Substitutions in a minibinder against a Microcaecilia unicolor galectin

The target was a galectin from Microcaecilia unicolor, a member of a protein family known for binding beta-galactoside sugars. The site lay almost entirely on beta strands and was largely hydrophobic, with a short polar stretch of aspartate, histidine and arginine.

Target sequence: MATDSRISVDHRLNGILIPHSIVTILGKIKPDPDRLGIDFRKDNRNICFHFDVRFKGSKKIVCNNLKDDVYGIEEIKSDISPFSPGKTFKIDIECMEDCFKVSVDDNYLLTFNARMKPLKDINHINIWGDIEFSGCLITLK

Starting binder, 72 residues: LSIKILFFIGDLDPTEEEILEILRENGIILDPSVTVSDLDIEESPNKGDNYKEYIVILPGGEKVYLTILKRQ

Here is the predicted structure of the unmutated complex.
């Protein structure tokens, strides 16, 4: 039986992120996933950091921003091996004024340079896709 | 002086044992000897039809703000 819906969790941040804040996402990837995504969002038309794991087709991680409903230039990582169907995961995102540093299961994955600042303009985090969501922990230093 | 904020999807009226399990699953409580009697758990006035917030004081005094989001 196919799953009938992807999850989509949206939670307000309302400017609480400060430099060195760590956002930790815990979950489990479904057995036949299509996508896993995390958006650090200013509003409905603006995403400061779009992190998009694609399991089907060309299997890649796409990072981008969205400004007034227009996506910027994609930054692509072709190796999705940290993200295995059916396995638990821990994604850590360290948020800085100038970049977002992503680690998976305590191993460095990528850095996305911030195109839209300041960090405090991020008002929402959205966690979505073909996962079982356990929780999102925000550690403010 | 870290502050921890945890949110997840669940039933809005968890037992204290369920809260302890959530804190363990998310790496907040690592000591297996901790029981619910070691925690100070209060429901916050910050709530709505689709969410509730709990304030948990851990052994040692650290506060965790726990938000439960109702399943769609």
């Amino acid at each position: 039986m196919a799953t009938d819906s992807r999850i989509s969790v949206d939670h307000r941040l309302n400017g609480i992120l400060i430099p060195h804040s760590i956002v930790t996402i815990l979950g489990k990837i479904k057995p036949d996933p299509d996508r896993l995504g995390i958006d650090f969002r200013k509003d409905n038309r603006n995403i400061c950091f779009h992190f998009d794991v694609r399991f089907k087709g060309s299997k890649k991680i796409v990072c981008n921003n969205l400004k007034d409903d227009v996506y910027g230039i994609e930054e692509i990582k072709s190796d999705i091996s940290p993200f295995s169907p059916g396995k638990t995961f821990k994604i850590d995102i360290e948020c800085m004024e100038d970049c977002f540093k992503v680690s998976v299961d305590d191993n460095y994955l990528l850095t996305f340079n911030a195109r839209m600042k300041p960090l405090k303009d991020i008002n929402h985090i959205n966690i979505w896709g073909d996962i079982e969501f356990s929780g999102c922990l925000i550690t403010l230093k | 002086l870290s502050i921890k904020i945890l949110f997840f999807i669940g039933d809005l009226d968890p037992t204290e044992e369920e809260i302890l399990e959530i804190l363990r699953e998310n790496g907040i409580i690592l000591d297996p000897s901790v029981t619910v009697s070691d925690l100070d758990i209060e429901e916050s006035p910050n709530k709505g039809d689709n969410y509730k917030e709990y304030i948990v004081i851990l052994p040692g005094g650290e506060k965790v703000y726990l938000t439960i989001l109702k399943r769609q």

All structures and effects on binding described here came from a prediction model, and none was measured in the laboratory.

In the starting complex, the binder's first strand paired with a target strand, with backbone hydrogen bonds from binder Ile3, Ile5 and Phe7 to target Leu140, Ile138 and Cys136, respectively. The Phe7 side chain sat in a mostly hydrophobic pocket formed by target Val9, His11, Ile125, Ile127, Phe133 and Cys136. Binder Lys4, Leu6 and Ile28 gathered around target Leu137, while binder Leu69 rested on target His11. Each mutant was made from, and compared with, the best design at that point, called the parent.

The modeled complex suggested that K4Q with F7Y, both in the first strand, loosened binding relative to the parent. Binder Gln4 lay against target Leu137 as the lysine had. Tyr7 kept the backbone bond to target Cys136 but lost the pocket packing, while binder Glu53 and Tyr65 gained contacts with target Arg12. The lost packing was a plausible cause, although the paired substitutions could not be judged separately here.

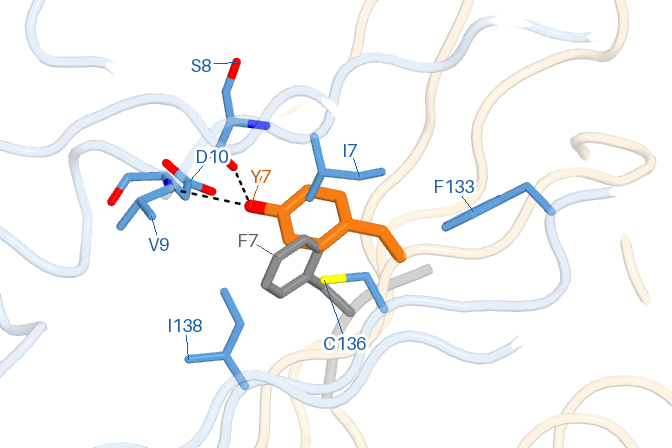
F7Y near target Val9, Phe133 and Cys136, with the old side chain gray, the new one orange and target residues blue. Here and below, any dashes link polar atoms that lie close in one sampled model; the text follows the consensus of the predictions, so the two can differ.

The N26E mutant was expected to bind less tightly than the parent. Asn26, in the binder's first helix, had rested against target Leu26. With glutamate the binder could not be placed reliably, so the new contacts were unknown. A longer, charged side chain may have been a poor neighbor for that leucine.

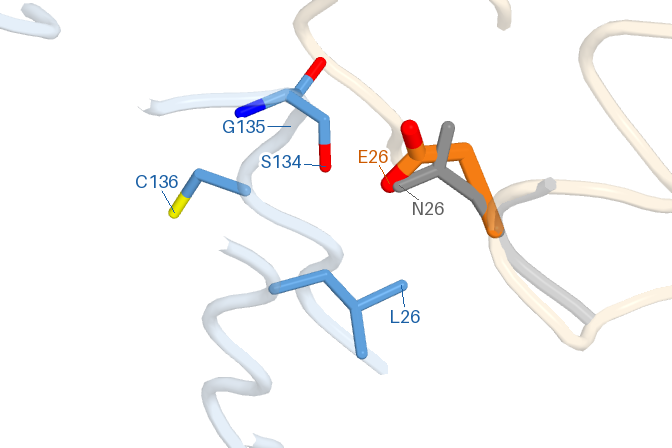
N26E beside target Leu26, Ser134, Gly135 and Cys136.

The L6I mutant was predicted to be a worse binder than the parent. In the first strand, Leu6 had covered target Gly135, Cys136 and Leu137, whereas isoleucine only grazed the latter two. The two side chains are alike in size and hydrophobicity, but isoleucine branches closer to the backbone, so the loss probably came from shape.

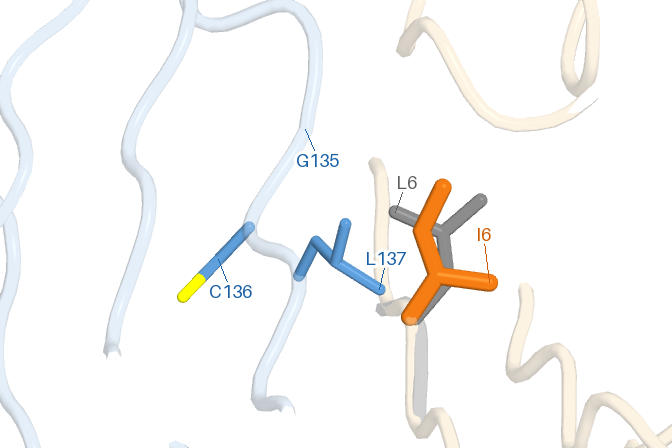
L6I with target Gly135, Cys136 and Leu137.

Per the model, I3Y with F7N probably lowered affinity sharply. Both positions had helped pair the binder's first strand with the target, and Phe7 had also filled the pocket. No dependable arrangement emerged for the mutant. A small polar amide seemed a poor replacement for a phenyl ring, but the tyrosine could have contributed too.

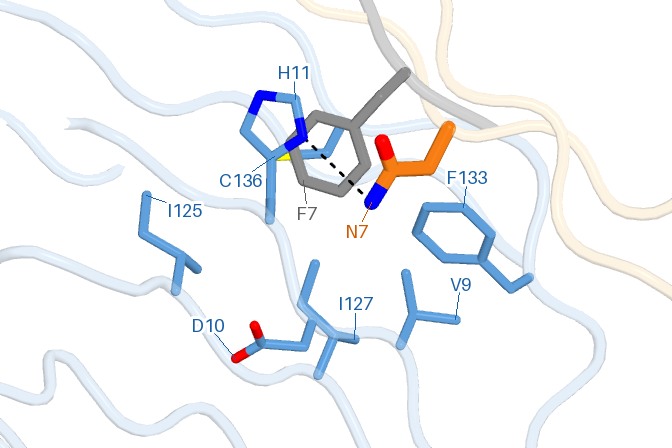
F7N among target Val9, His11, Ile125, Ile127 and Phe133.

F7Q with L69K was likely, by the prediction, to be very detrimental to binding. The pair put a polar group and a charge in place of two hydrophobic side chains, on the first and fourth strands, that had both touched target His11. The resulting complex was too uncertain to interpret, and the starting design remained the parent.

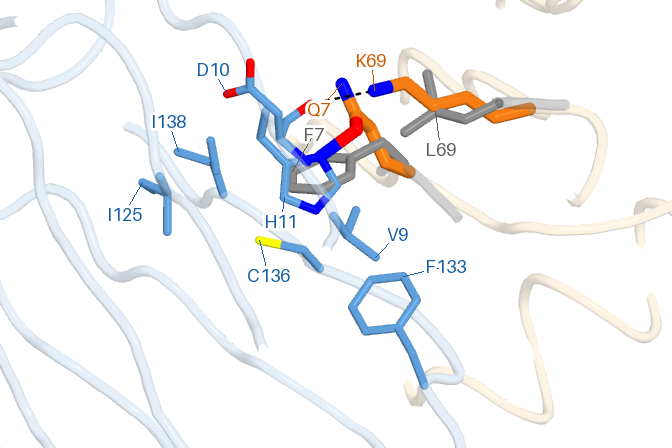
F7Q and L69K near target Val9, His11 and Phe133.

The modeled complex suggested that I3T with L69I tightened binding. Binder Thr3 preserved the backbone bond to target Leu140. Ile69 gave up the leucine's contact with target His11 and only brushed Val9, but binder Thr67 now met His11, and binder Lys4 reached target Thr139. Threonine and isoleucine both suit beta strands, and the pair may have let the strands settle differently, though neither could be credited alone. Both were carried forward.

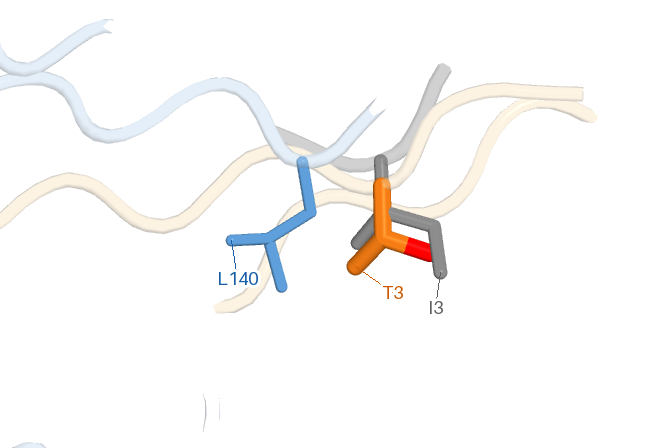
I3T next to target Leu140.

The I69Y mutant was expected to bind far more tightly than its parent. Where isoleucine had hardly reached the target from the fourth strand, Tyr69 lay against target Val9 and His11 and formed hydrogen bonds to His11 and the backbone of Asp10. Binder Ile5 also gained contact with His11, while Lys4 left target Thr139. A long aromatic side chain tipped with a hydroxyl seemed well matched to this partly polar patch, offering both packing and hydrogen bonding. This mutant became the parent.

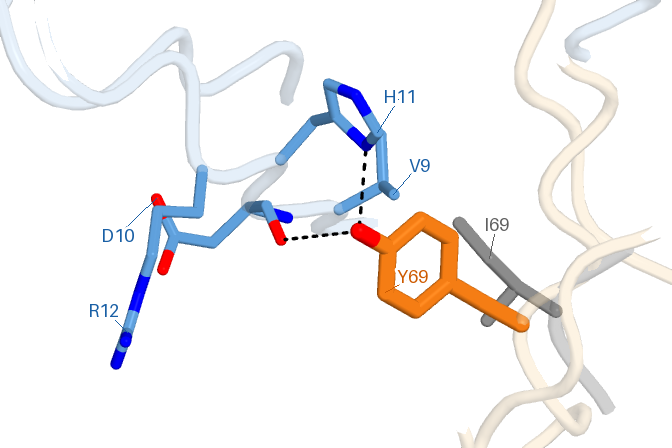
I69Y with target Val9, Asp10, His11 and Arg12.

The mutant combining F8W and T67H was predicted to be a much worse binder. Binder Phe8 had only skimmed target Phe133, Ser134 and Gly135, and the larger Trp8 skimmed Ser134 alone. His67 lost the threonine's hold on target His11 and found no stable partner. Contacts shifted along the first strand too, with binder Ile5 no longer packed against target His11 or Ile138. Extra bulk at either position may have disturbed the fit.

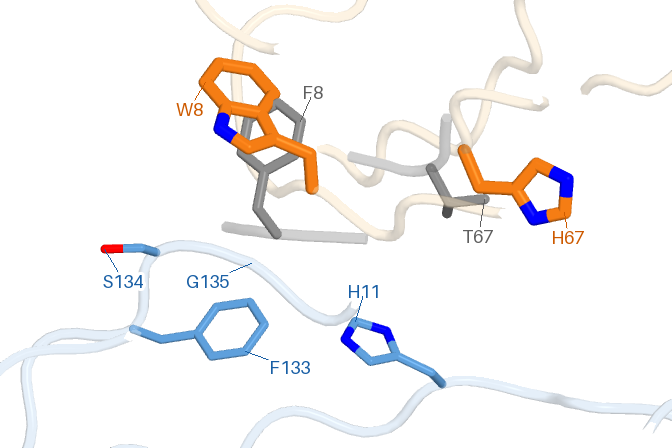
F8W and T67H with target His11, Phe133, Ser134 and Gly135.

Per the model, G60N probably left affinity about the same. Position 60 lay in a binder loop, and neither glycine nor asparagine made lasting contact with the target, which was consistent with the lack of effect. The parent kept its glycine.

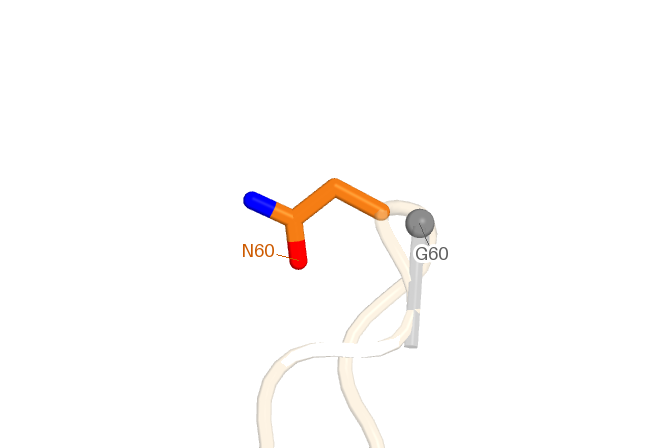
G60N, with no target residue near enough to be drawn.

L6R was computed to be strongly detrimental to binding. In this parent, binder Leu6 leaned on target Leu137. Arginine kept that contact, touched Gly135 and formed a hydrogen bond to the backbone of Ser134, so the contacts did not explain the loss. Partly withdrawing a charge from water may have cost more than the bond returned. Taken with L6I, the result pointed to a preference for both the shape and the nonpolar character of leucine.

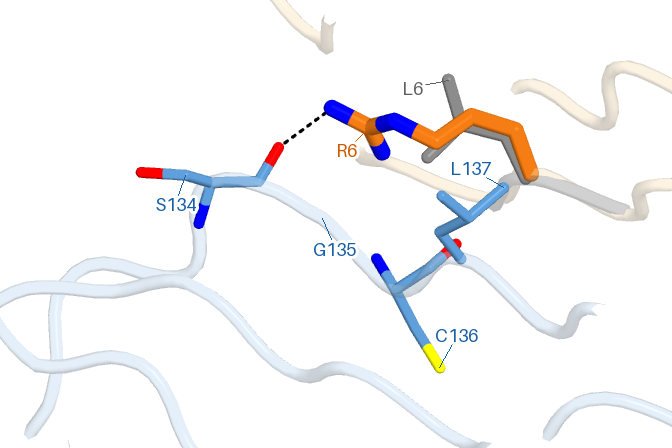
L6R alongside target Ser134, Gly135, Cys136 and Leu137.

The modeled complex suggested that I5V did not appreciably change binding. Valine, shorter by one carbon, no longer reached Ile16 in a target loop, but it kept the packing against target His11 and Ile138 and the backbone bond to Ile138. The Ile16 contact therefore appeared dispensable. Ile5 stayed in the parent.

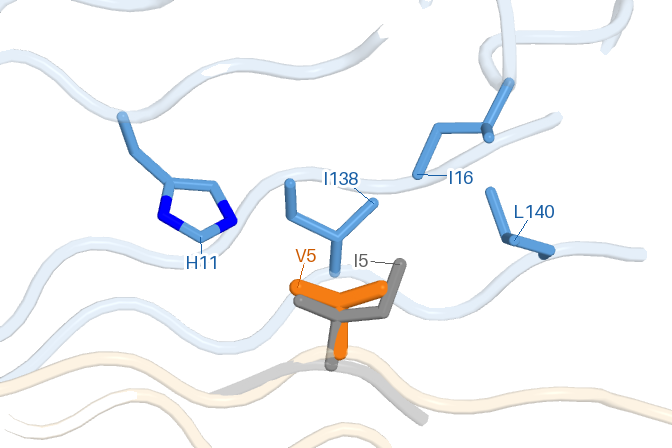
I5V among target His11, Ile16, Ile138 and Leu140.

The I28V mutant was expected to bind more tightly than the parent. This binder loop residue sat against target Leu137 both before and after, so the contacts offered no clear reason for the gain. The smaller hydrophobic side chain may simply have fitted more easily. Val28 was carried forward.

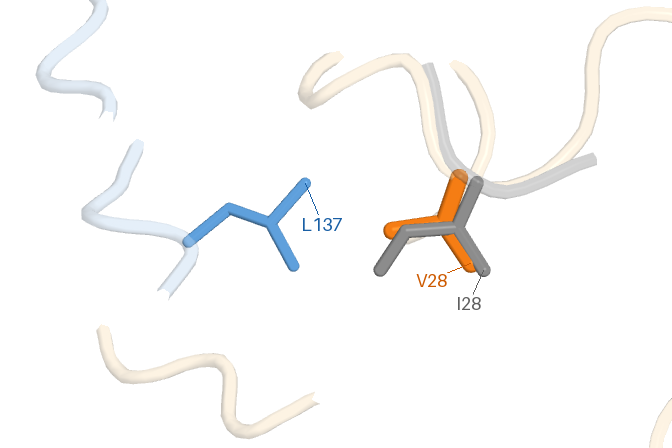
I28V beside target Leu137.

The T3L mutant was predicted to be about as good a binder as the parent. Near the start of the first strand, threonine and leucine each lay against target Leu140 and made the same backbone bond to it. Because a small polar side chain and a larger nonpolar one served equally, the backbone seemed to matter most here. Thr3 was retained.

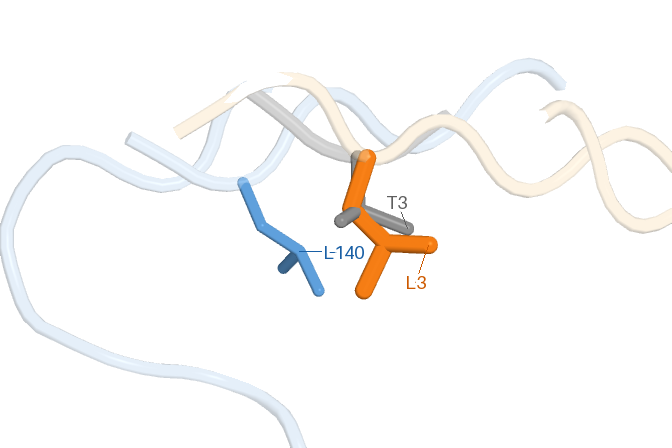
T3L next to target Leu140.

Per the model, F7Y on its own probably lowered affinity greatly. Binder Tyr7 kept the backbone bond to target Cys136 and added a hydrogen bond to the backbone of His11, but lost touch with Ile125, Ile127 and Phe133. Binder Tyr69 also lost its contact with target Val9 and its hydrogen bond to His11. As in the K4Q and F7Y mutant, binder Glu53 formed a salt bridge with target Arg12, evidently without making up the deficit. The hydroxyl's need for room and a polar partner may have drawn the ring out of the pocket.

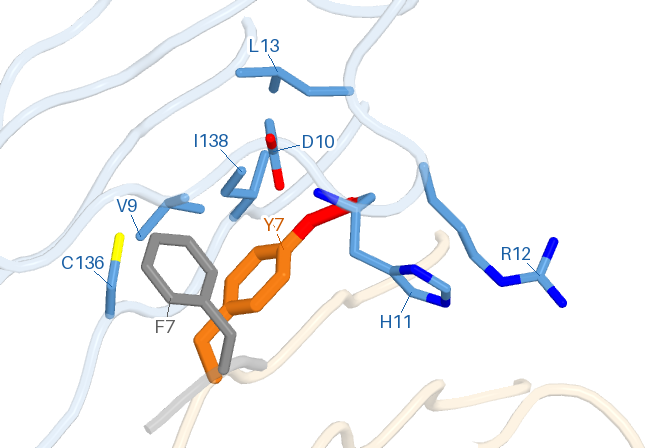
F7Y with target Val9, His11, Arg12, Cys136 and Ile138.

F7K was likely to be highly detrimental to binding, according to the model. Binder Lys7 maintained the strand pairing, touched target His11 and formed a hydrogen bond to the backbone of Arg12, but gave up the rest of the phenylalanine's packing. Binder Ile9 came away from target Phe133, and Thr67 from target His11. The charged tip apparently favored a polar partner over the hydrophobic pocket.

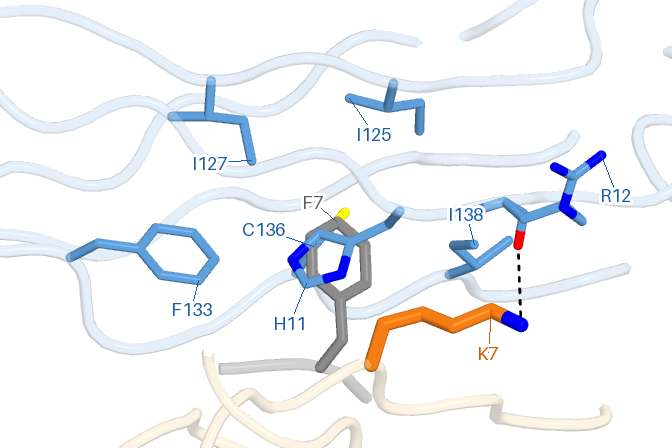
F7K near target His11, Arg12, Ile125, Ile127 and Phe133.

The modeled complex suggested that F7Q alone loosened binding considerably. Binder Gln7 kept the backbone bond to target Cys136 and added hydrogen bonds to His11 and the backbone of Arg12, yet of the pocket residues it packed against only His11. Binder Thr67 and Tyr69 lost their packing with target His11 and Val9, respectively. New polar bonds again seemed unable to replace buried nonpolar surface.

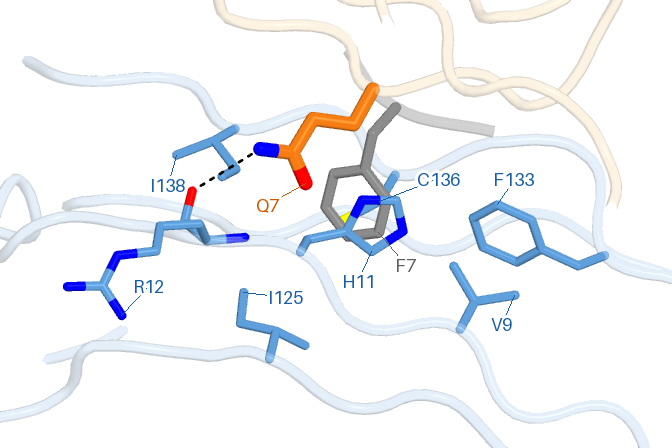
F7Q near target Val9, His11, Arg12 and Cys136.

The F7M mutant was expected to bind far less tightly than the parent. Methionine preserved the backbone bond and contacts with target His11 and Cys136, but not those with Val9, Ile125, Ile127 or Phe133. As with the other single substitutions here, binder Ile5 stopped packing against target Ile138. Hydrophobicity alone thus appeared insufficient, and the pocket probably needed the broad, rigid, wholly nonpolar ring of phenylalanine.

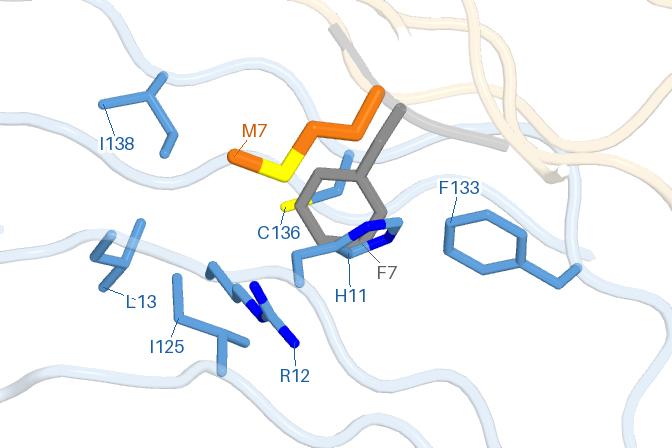
F7M with target His11, Ile125, Phe133 and Cys136.

The F8V mutant was predicted to be a better binder than the parent. Like phenylalanine, binder Val8 made only glancing contact with target Phe133, Ser134 and Gly135, so the contacts left the gain unexplained. Valine favors beta structure and may have steadied the strand next to Phe7 while shedding bulk that did little at the interface. This mutant became the parent.

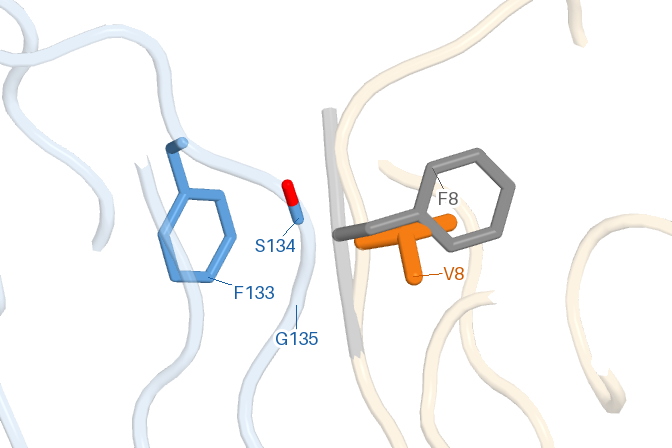
F8V beside target Phe133, Ser134 and Gly135.

Per the model, Y69L, which restored the starting residue, probably lowered affinity. Binder Tyr69 had packed against target Val9 and His11 and formed a hydrogen bond to His11, whereas leucine just brushed Val9. Binder Ile5 also lost its packing against target Ile138. This agreed with I69Y in favoring tyrosine over an aliphatic residue, although neither comparison separated the ring's contribution from the hydroxyl's. Tyr69 was kept.

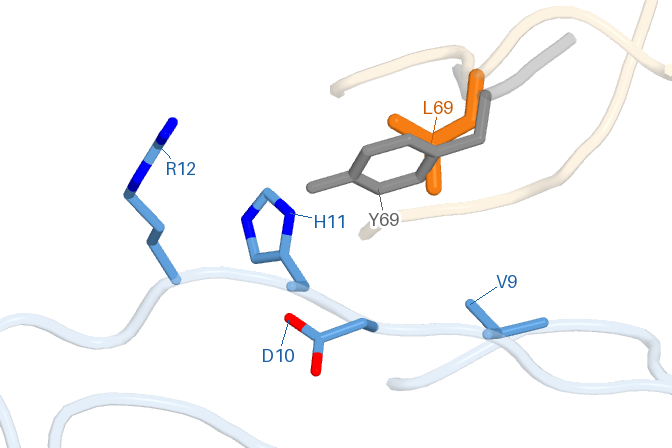
Y69L with target Val9, Asp10, His11 and Arg12.

The best design overall was the parent established by F8V, which differed from the start by I3T, F8V, I28V and L69Y. It was predicted to bind far better than the starting design, and its interface was modeled with confidence.

Best binder sequence: LSTKILFVIGDLDPTEEEILEILRENGVILDPSVTVSDLDIEESPNKGDNYKEYIVILPGGEKVYLTIYKRQ

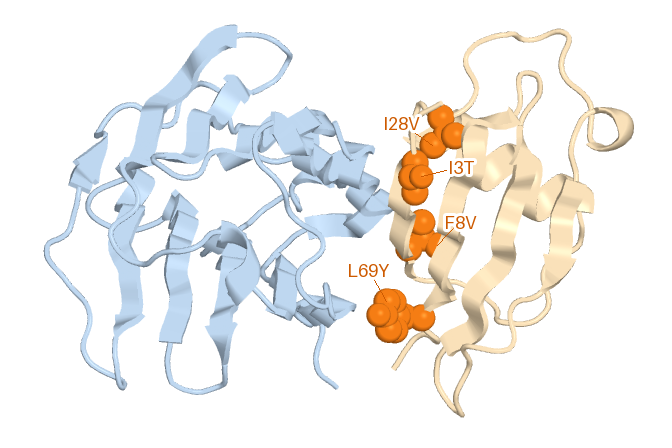
The whole final complex, with the target pale blue, the binder pale orange and the side chains that differ from the start as orange spheres.

Taken together, the predictions favored a binder that paired a strand with target Cys136, Ile138 and Leu140 through the backbone of positions 7, 5 and 3, and anchored it with Phe7 in the pocket lined by target Val9, His11, Ile125, Ile127 and Phe133. Beside that anchor they favored tyrosine at binder position 69, packed against target Val9 and His11 and hydrogen bonded to the histidine, with binder Thr67 also touching His11. Around target Leu137 they preferred nonpolar side chains of particular shape, leucine at binder position 6 and valine at 28. Valine also outperformed phenylalanine at position 8, despite little contact with the target.

The model tolerated threonine or leucine at binder position 3, isoleucine or valine at 5, and glycine or asparagine at 60. It disfavored every replacement tried for Phe7, even tyrosine and methionine, along with isoleucine or arginine at 6, glutamate in place of Asn26, leucine or isoleucine in place of Tyr69, and the combination of Trp8 and His67. Added hydrogen bonds and salt bridges did not rescue predicted binding when the packing in the hydrophobic pocket was lost.